The target is a cytochrome c domain-containing protein from Planctomycetota, possibly a single domain of it, and the binder is a nanobody. All structures and changes in binding described here come from computation, not experiment.

Target: MSISEGAEIDTKKLFKTHCLPCHGEDGKGTDLGQGLGTPDLTNAEWQKTKPDTRFVEQILNGSEKMFPFKDKLNMEEVQALVAYVRQFAQR

Starting nanobody: QVQLVESGGGLVQPGGSLRLSCAASRSIASIDFMGWYRQAPGKERESVASHFSDGSTNYADSVKGRFTISRDNAKNTVYLQMNSLKPEDTAVYYCTTYSFERGRASWGQGTQVTVSS

Predicted structure:
Amino acid sequence: MSISEGAEIDTKKLFKTHCLPCHGEDGKGTDLGQGLGTPDLTNAEWQKTKPDTRFVEQILNGSEKMFPFKDKLNMEEVQALVAYVRQFAQR
Amino acid sequence: QVQLVESGGGLVQPGGSLRLSCAASRSIASIDFMGWYRQAPGKERESVASHFSDGSTNYADSVKGRFTISRDNAKNTVYLQMNSLKPEDTAVYYCTTYSFERGRASWGQGTQVTVSS
């Protein structure tokens, strides 16, 4: 029971629910996110300056303007979201 | 555009409670994200509480366990219950909403909360 459930992460749904209101479906930022200063996730040069561990830390601990998810998402879900975010810069 | 009006702010002693209201000009049943942010003098606006499309909530670490966000769709109102208030909670509190369908955010004009020691 536990192994199956732990392996099935719907990353697109997680992103839509928790991240999209600020980061946008396309990763460029919604008007809400842009008003709060969220970065453009499609910027490949910016993303190259950020190792995966920095994205993990940002999701877990948040910042003044981004809510922390350390009590809401497990590490597997966080790592799936990092991979999802990387895809915005790979097109 | 959705209009949001915050109310319920005021002066309160440390340890006290306030309940903020954020009244929307249209139905919030279709609103996917609702949040409270605050801004103290000389500081940037910071996150306080959120209510996501799946009904889950999130909080800044500094308010977790003391503040509760909720919604009442029948009254088109989002609430922030603030308990065990501290001087550090002094700020203007802003309500915001975001709709996936409309792709737009709305912000209120804010309500002042002052916690006087």
């Amino acid at each position: 029971m536990s192994i199956s459930e732990g392996a099935e992460i719907d990353t697109k749904k997680l992103f839509k629910t928790h991240c999209l209101p600020c980061h946008g479906e396309d990763g460029k930022g919604t008007d809400l996110g842009q008003g709060l200063g969220t970065p453009d996730l499609t910027n490949a040069e910016w993303q190259k300056t950020k190792p995966d561990t920095r994205f993990v830390e940002q999701i877990l601990n948040g910042s003044e303007k981004m809510f922390p998810f350390k009590d809401k998402l497990n590490m597997e879900e966080v790592q799936a979201l990092v991979a999802y975010v990387r895809q915005f810069a790979q097109r | 555009q959705v209009q949001l009006v915050e109310s319920g702010g005021g002066l309160v002693q440390p340890g006290g409670s306030l309940r903020l209201s954020c009244a929307a000009s249209r139905s919030i049943a279709s609103i996917d994200f609702m949040g409270w942010y605050r801004q103290a003098p000389g500081k940037e606006r910071e996150s306080v509480a959120s209510h996501f499309s799946d009904g889950s909530t999130n909080y800044a670490d500094s308010v977790k366990g003391r503040f509760t966000i909720s919604r009442d769709n029948a009254k088109n109102t989002v609430y922030l219950q603030m308990n065990s208030l501290k001087p550090e909670d002094t700020a203007v509190y802003y309500c915001t909403t975001y709709s996936f369908e409309r792709g737009r955010a709305s912000w209120g004009q804010g309500t002042q909360v002052t916690v006087s020691s």

Both chains are numbered sequentially, without an antibody numbering scheme. The target site comprises a largely helical patch (K16 to C22, T30 to L36) and a loop running from S63 to K72. The nanobody's CDR1 and CDR3 face the patch, its CDR2 spans both regions, and its framework lies mainly along the loop. All changes are in the binder.

## Variant 1

D54S + Y59R ranks far worse than the start. In CDR2, position 54 trades target T17 for P68, while R59 gives up the tyrosine's light touch on target F67 and P68. Binder F52 also loses target F69, suggesting that the disturbance spreads along CDR2.

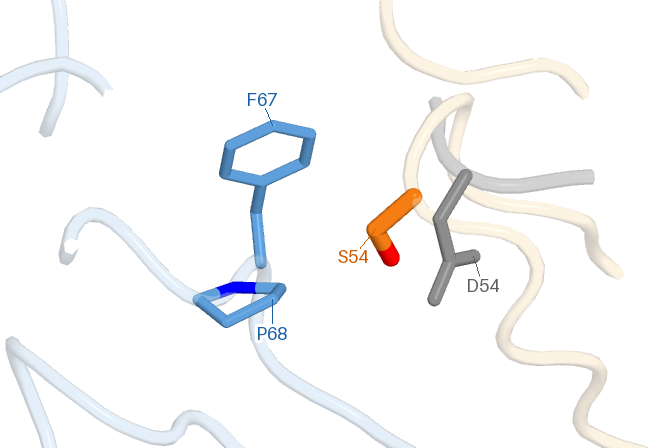
D54S near target F67 and P68, with the old binder laid onto the new pose; old side chains are gray, new ones orange and target residues blue. Throughout, dashed lines are the polar contacts of just the one model drawn; the discussion ignores those that don't recur across predictions.

## Variant 2

F33M + F52L + D54S is predicted to diminish binding sharply. M33 in CDR1 still meets target P21 and L32, but L52 keeps only T17, losing H18 and F69, and S54 lets go of T17. Binder N58 and A105 lose hydrogen bonds too. Leucine may be too small to replace the ring at 52.

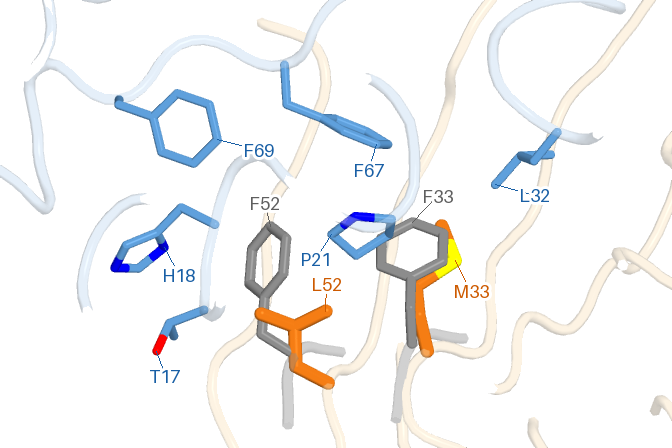
F33M and F52L with target T17, H18, P21, L32, F67 and F69.

## Variant 3

D54W + N58R underperforms heavily in silico. Binder D54 had rested against target T17, while N58 lay against F67 and K72 and hydrogen-bonded to the P68 backbone. The variant cannot be placed reliably, so crowding by the larger side chains is only a guess.

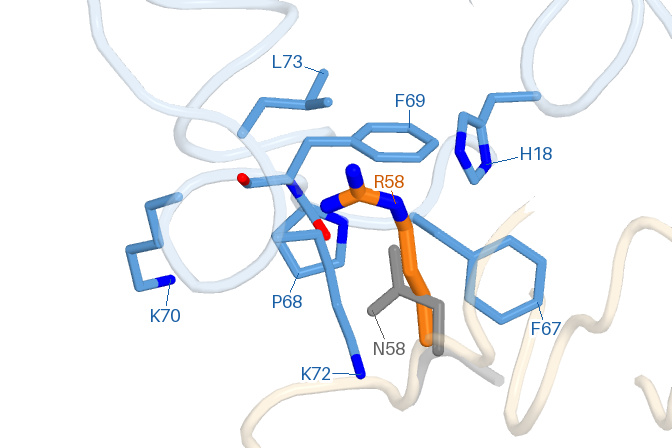
N58R, laid onto the earlier pose, near target F67, P68 and K72.

## Variant 4

A29L + N58Y + Y98A comes out far behind in the prediction, and its position on the target is uncertain. Binder A29 had no lasting contact. The other changes remove the amide at 58 and the CDR3 ring that covered target P21, T30 and L32, and either loss could be costly.

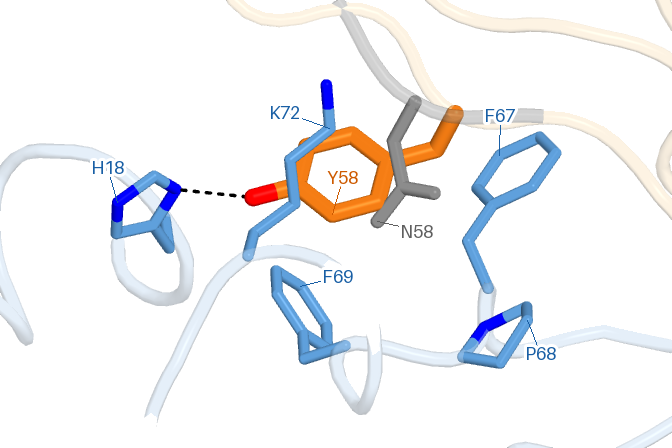
N58Y near target F67, P68, F69 and K72.

## Variant 5

F52Y + Y59F ranks better and becomes the running best. Both CDR2 positions stay aromatic, one gaining a hydroxyl and the other losing one. Y52 retains target T17 and H18 but not F69, and F59 grazes F67 and P68 as before. These contacts do not explain the gain.

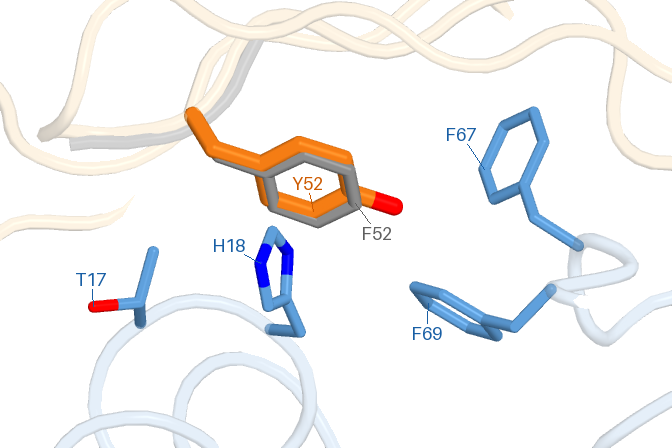
F52Y with target T17, H18, F67 and F69.

## Variant 6

With Y52F + F59Y + E101R, the modelled interaction gets weaker. F52 regains target F69, Y59 stays marginal, and CDR3 position 101 holds no contact with either charge. The variant amounts to the start plus E101R, so the drop probably reflects undoing the previous pair.

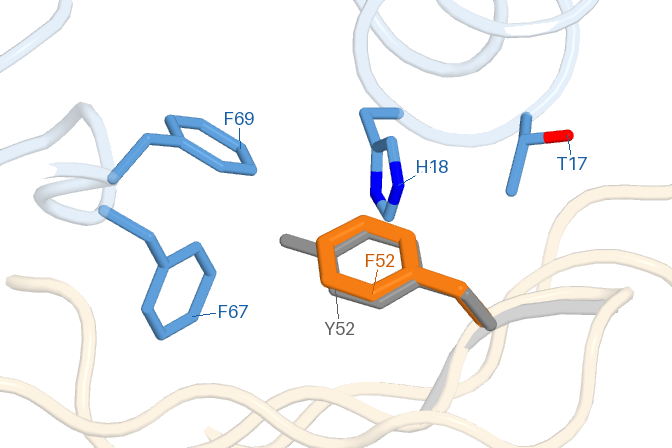
Y52F with target T17, H18, F67 and F69.

## Variant 7

A29S + F33L + Y52F ranks far worse, with no dependable binding geometry. Binder A29 was outside the interface, and phenylalanine at 52 still allowed a defined complex earlier. That casts suspicion on losing the ring at 33, over target P21 and L32, though the change is not isolated.

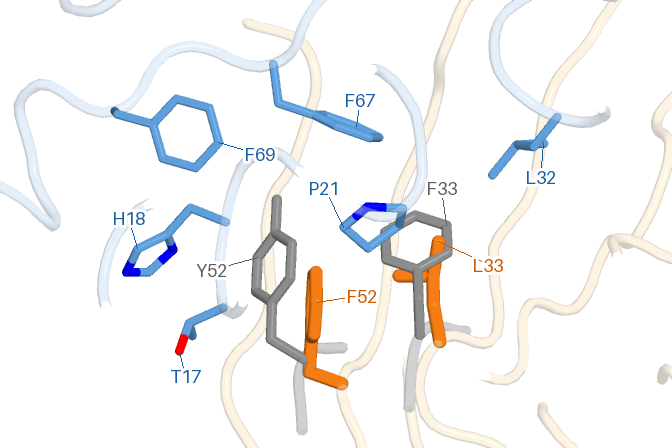
Y52F and F33L near target T17, H18, P21 and L32.

## Variant 8

I31S + F33Y + E101R is predicted to boost binding, and all three changes are carried forward. Y33 keeps a ring against target P21 and L32, and framework Y37 gains target F67. Positions 31 and 101 stay clear of the target. The added hydroxyl or a subtly shifted CDR1 may help, but the contributions cannot be separated.

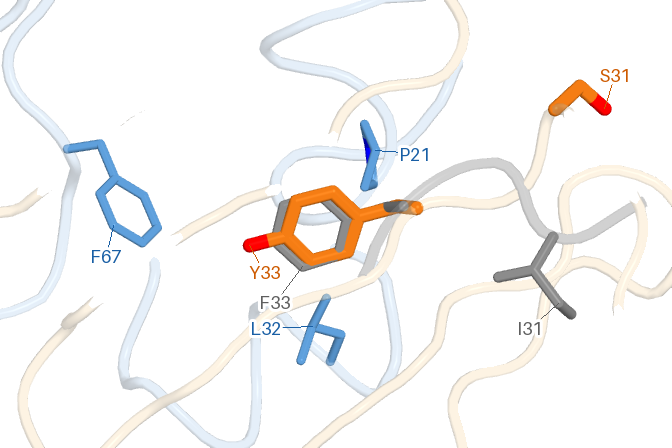
F33Y and I31S with target P21, L32 and F67.

## Variant 9

T96K + F100V + R104K, all in CDR3, falls far behind the running best in the prediction. F100 had spanned target K16, L20 and P21, whereas valine only brushes L20, a plausible loss of hydrophobic burial. K96 still meets target L32 and K104 stays at the edge of D31, but binder Y37 loses F67 and W107 loses L32.

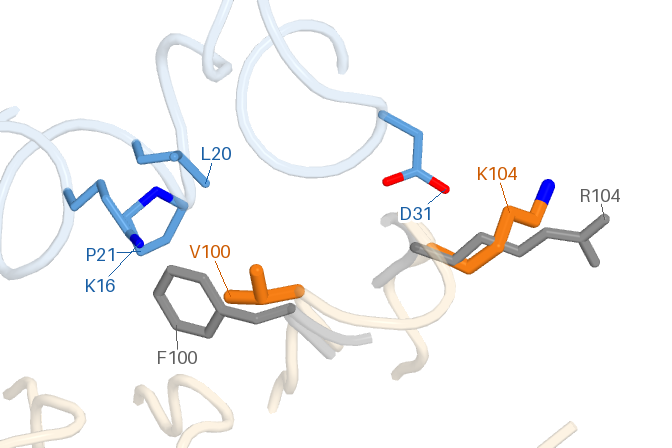
F100V and R104K with target K16, L20, P21 and D31.

## Variant 10

T57W + N58I makes the modelled interaction much weaker. Position 57 loses its backbone hydrogen bond to target K72, and I58 merely skims F67 and P68, without the amide's bond to P68. Target K72 pairs instead with binder D54 and S56, while Y52 leaves T17, a rearrangement that apparently does not compensate.

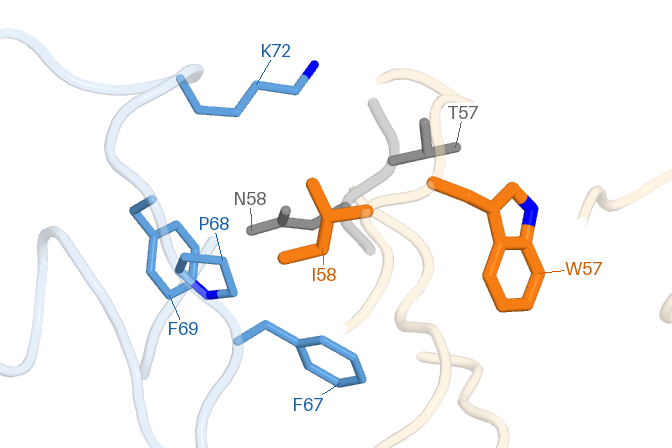
N58I and T57W with target F67, P68, F69 and K72.

## Variant 11

T57Y + T96L + Y98I underperforms badly in silico and cannot be positioned with confidence. It enlarges both threonines, which had met target K72 and L32, and removes the ring lying across L20, P21 and T30. Any of these could upset the fit.

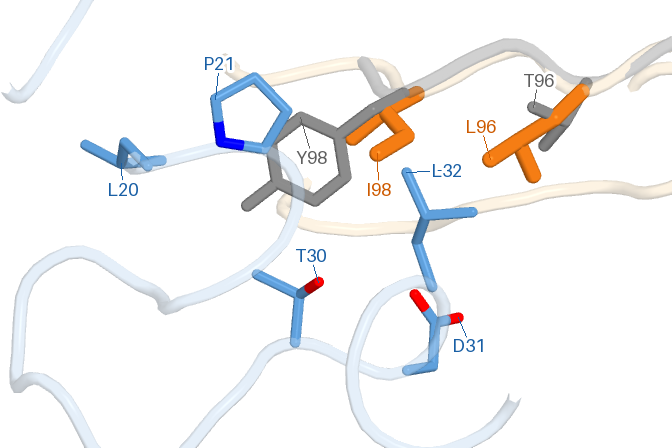
Y98I and T96L, laid onto the earlier pose, near target L20, P21, T30 and L32.

## Variant 12

S56Q + T96N ranks far worse. Q56 reaches target T17 as well as H18, but only faintly, and N96 stays against L32, where an amide probably suits less well than threonine's methyl. Elsewhere, binder S47 moves a hydrogen bond from target E64 to K65, Y37 trades F67 for L32, and Y52 loses H18.

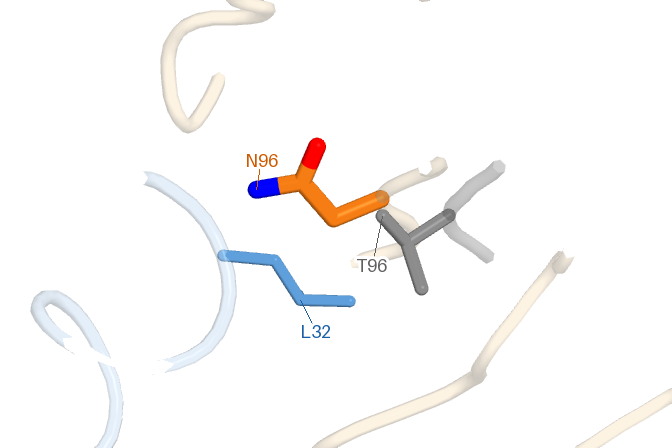
T96N beside target L32.

## Variant 13

Y33F + A105K is predicted to diminish binding greatly. F33 keeps target P21 and L32, although binder Y37 loses F67. In CDR3, K105 lies against target D31 and L32 but forfeits alanine's backbone hydrogen bond to D31 and forms no salt bridge. Both changes may contribute.

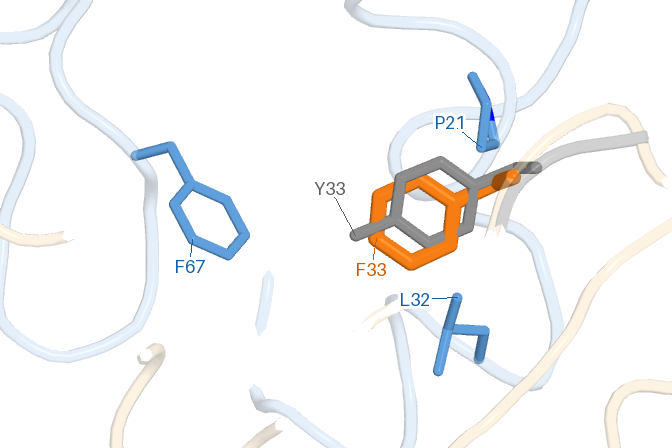
Y33F with target P21, L32 and F67.

## Variant 14

N58I + F59Y + T96L comes out far behind in the prediction. I58 contacts target F67, P68, F69 and K72 but cannot make the amide's hydrogen bond to P68. Y59 remains peripheral and L96 still meets target L32. Added nonpolar surface seems a poor substitute for that bond, though leucine may also fit badly.

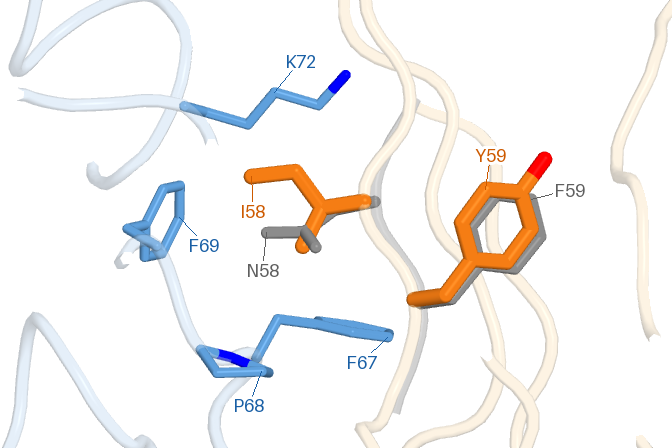
N58I and F59Y with target F67, P68, F69 and K72.

## Variant 15

F59S + R104T ranks worse. Before and after, position 59 only grazes target F67 and P68, and position 104 only grazes D31. The contacts leave the drop unexplained, though the larger side chains may support the nanobody's own loops.

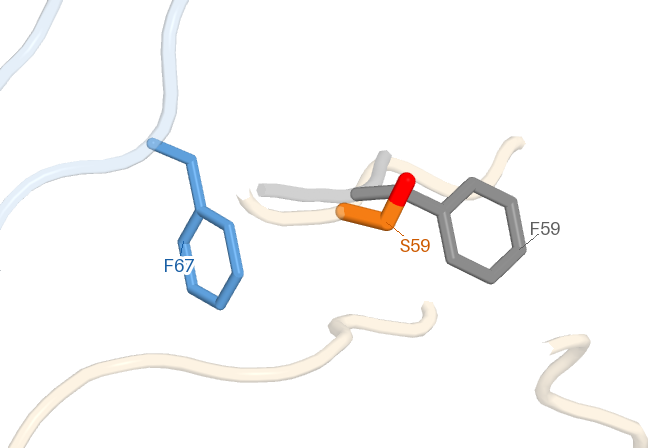
F59S near target F67.

## Variant 16

With T96R + Y98D, the modelled interaction gets far weaker. R96 stays against target L32, but D98 keeps only P21, losing L20 and T30, and binder F100 comes away from K16 and L20. Two charges probably sit poorly on this largely nonpolar surface.

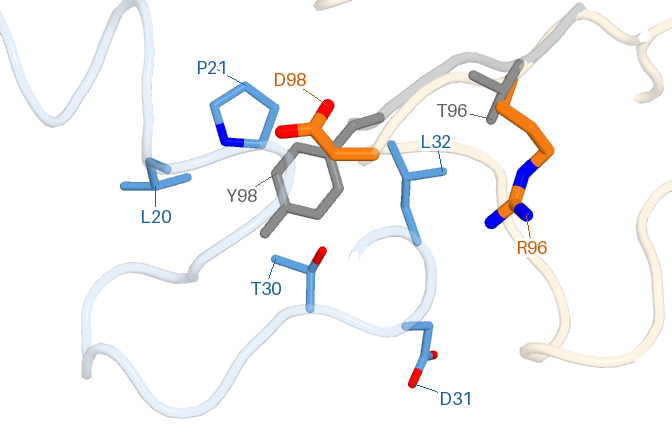
Y98D and T96R with target L20, P21, T30, D31 and L32.

## Variant 17

F59I + T96R + Y98I underperforms by a wide margin in silico, and no trustworthy complex emerges. Binder F59 had been peripheral, so the likelier causes are a long, charged side chain beside target L32 and the missing ring over L20, P21 and T30.

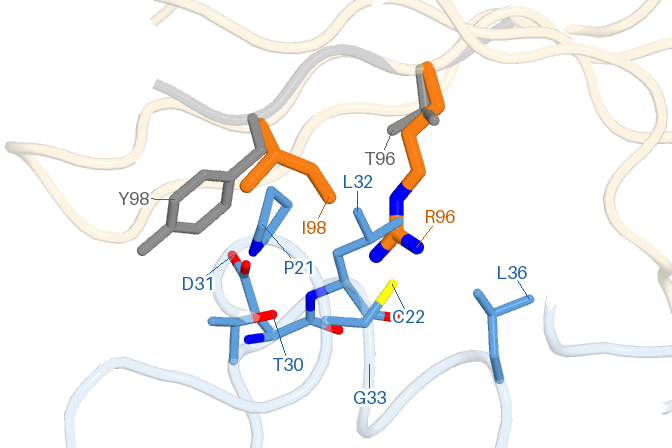
Y98I and T96R, laid onto the earlier pose, near target P21, T30, D31 and L32.

## Final design and target preferences

The best design overall is variant 8, which carries I31S + F33Y + F52Y + Y59F + E101R. It ranks far better than the start, and its interface is predicted with confidence.

Final nanobody: QVQLVESGGGLVQPGGSLRLSCAASRSIASSDYMGWYRQAPGKERESVASHYSDGSTNFADSVKGRFTISRDNAKNTVYLQMNSLKPEDTAVYYCTTYSFRRGRASWGQGTQVTVSS

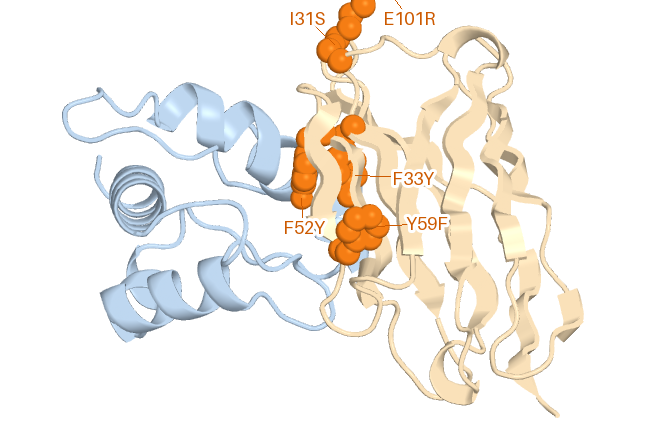
The final complex, target pale blue and binder pale orange, with side chains that differ from the start as orange spheres.

On the helical patch, the predictions favor aromatic binder residues: Y33 over target P21 and L32, Y52 against T17 and H18, Y98 across L20, P21 and T30, and F100 on K16, L20 and P21. Beside target L32 they favor compact T96 and A105, the latter bonding through its backbone to D31.

Along the target loop, they favor keeping binder T57 and N58, which hydrogen-bond to K72 and the P68 backbone, with phenylalanine at the neighboring position 59. The framework, never varied, supplies salt bridges from binder E44, D61 and K64 to target K65, K70 and D71, respectively. Binder S47 adds hydrogen bonds to target E64, while Y37 and W107 cover target L36.

The changes to avoid are those that remove the rings at 33, 52, 98 or 100, replace D54 or N58, or add bulk or charge at 57, 96 or 105. Because every variant combines changes, these preferences are inferred from patterns and are not established for any single position.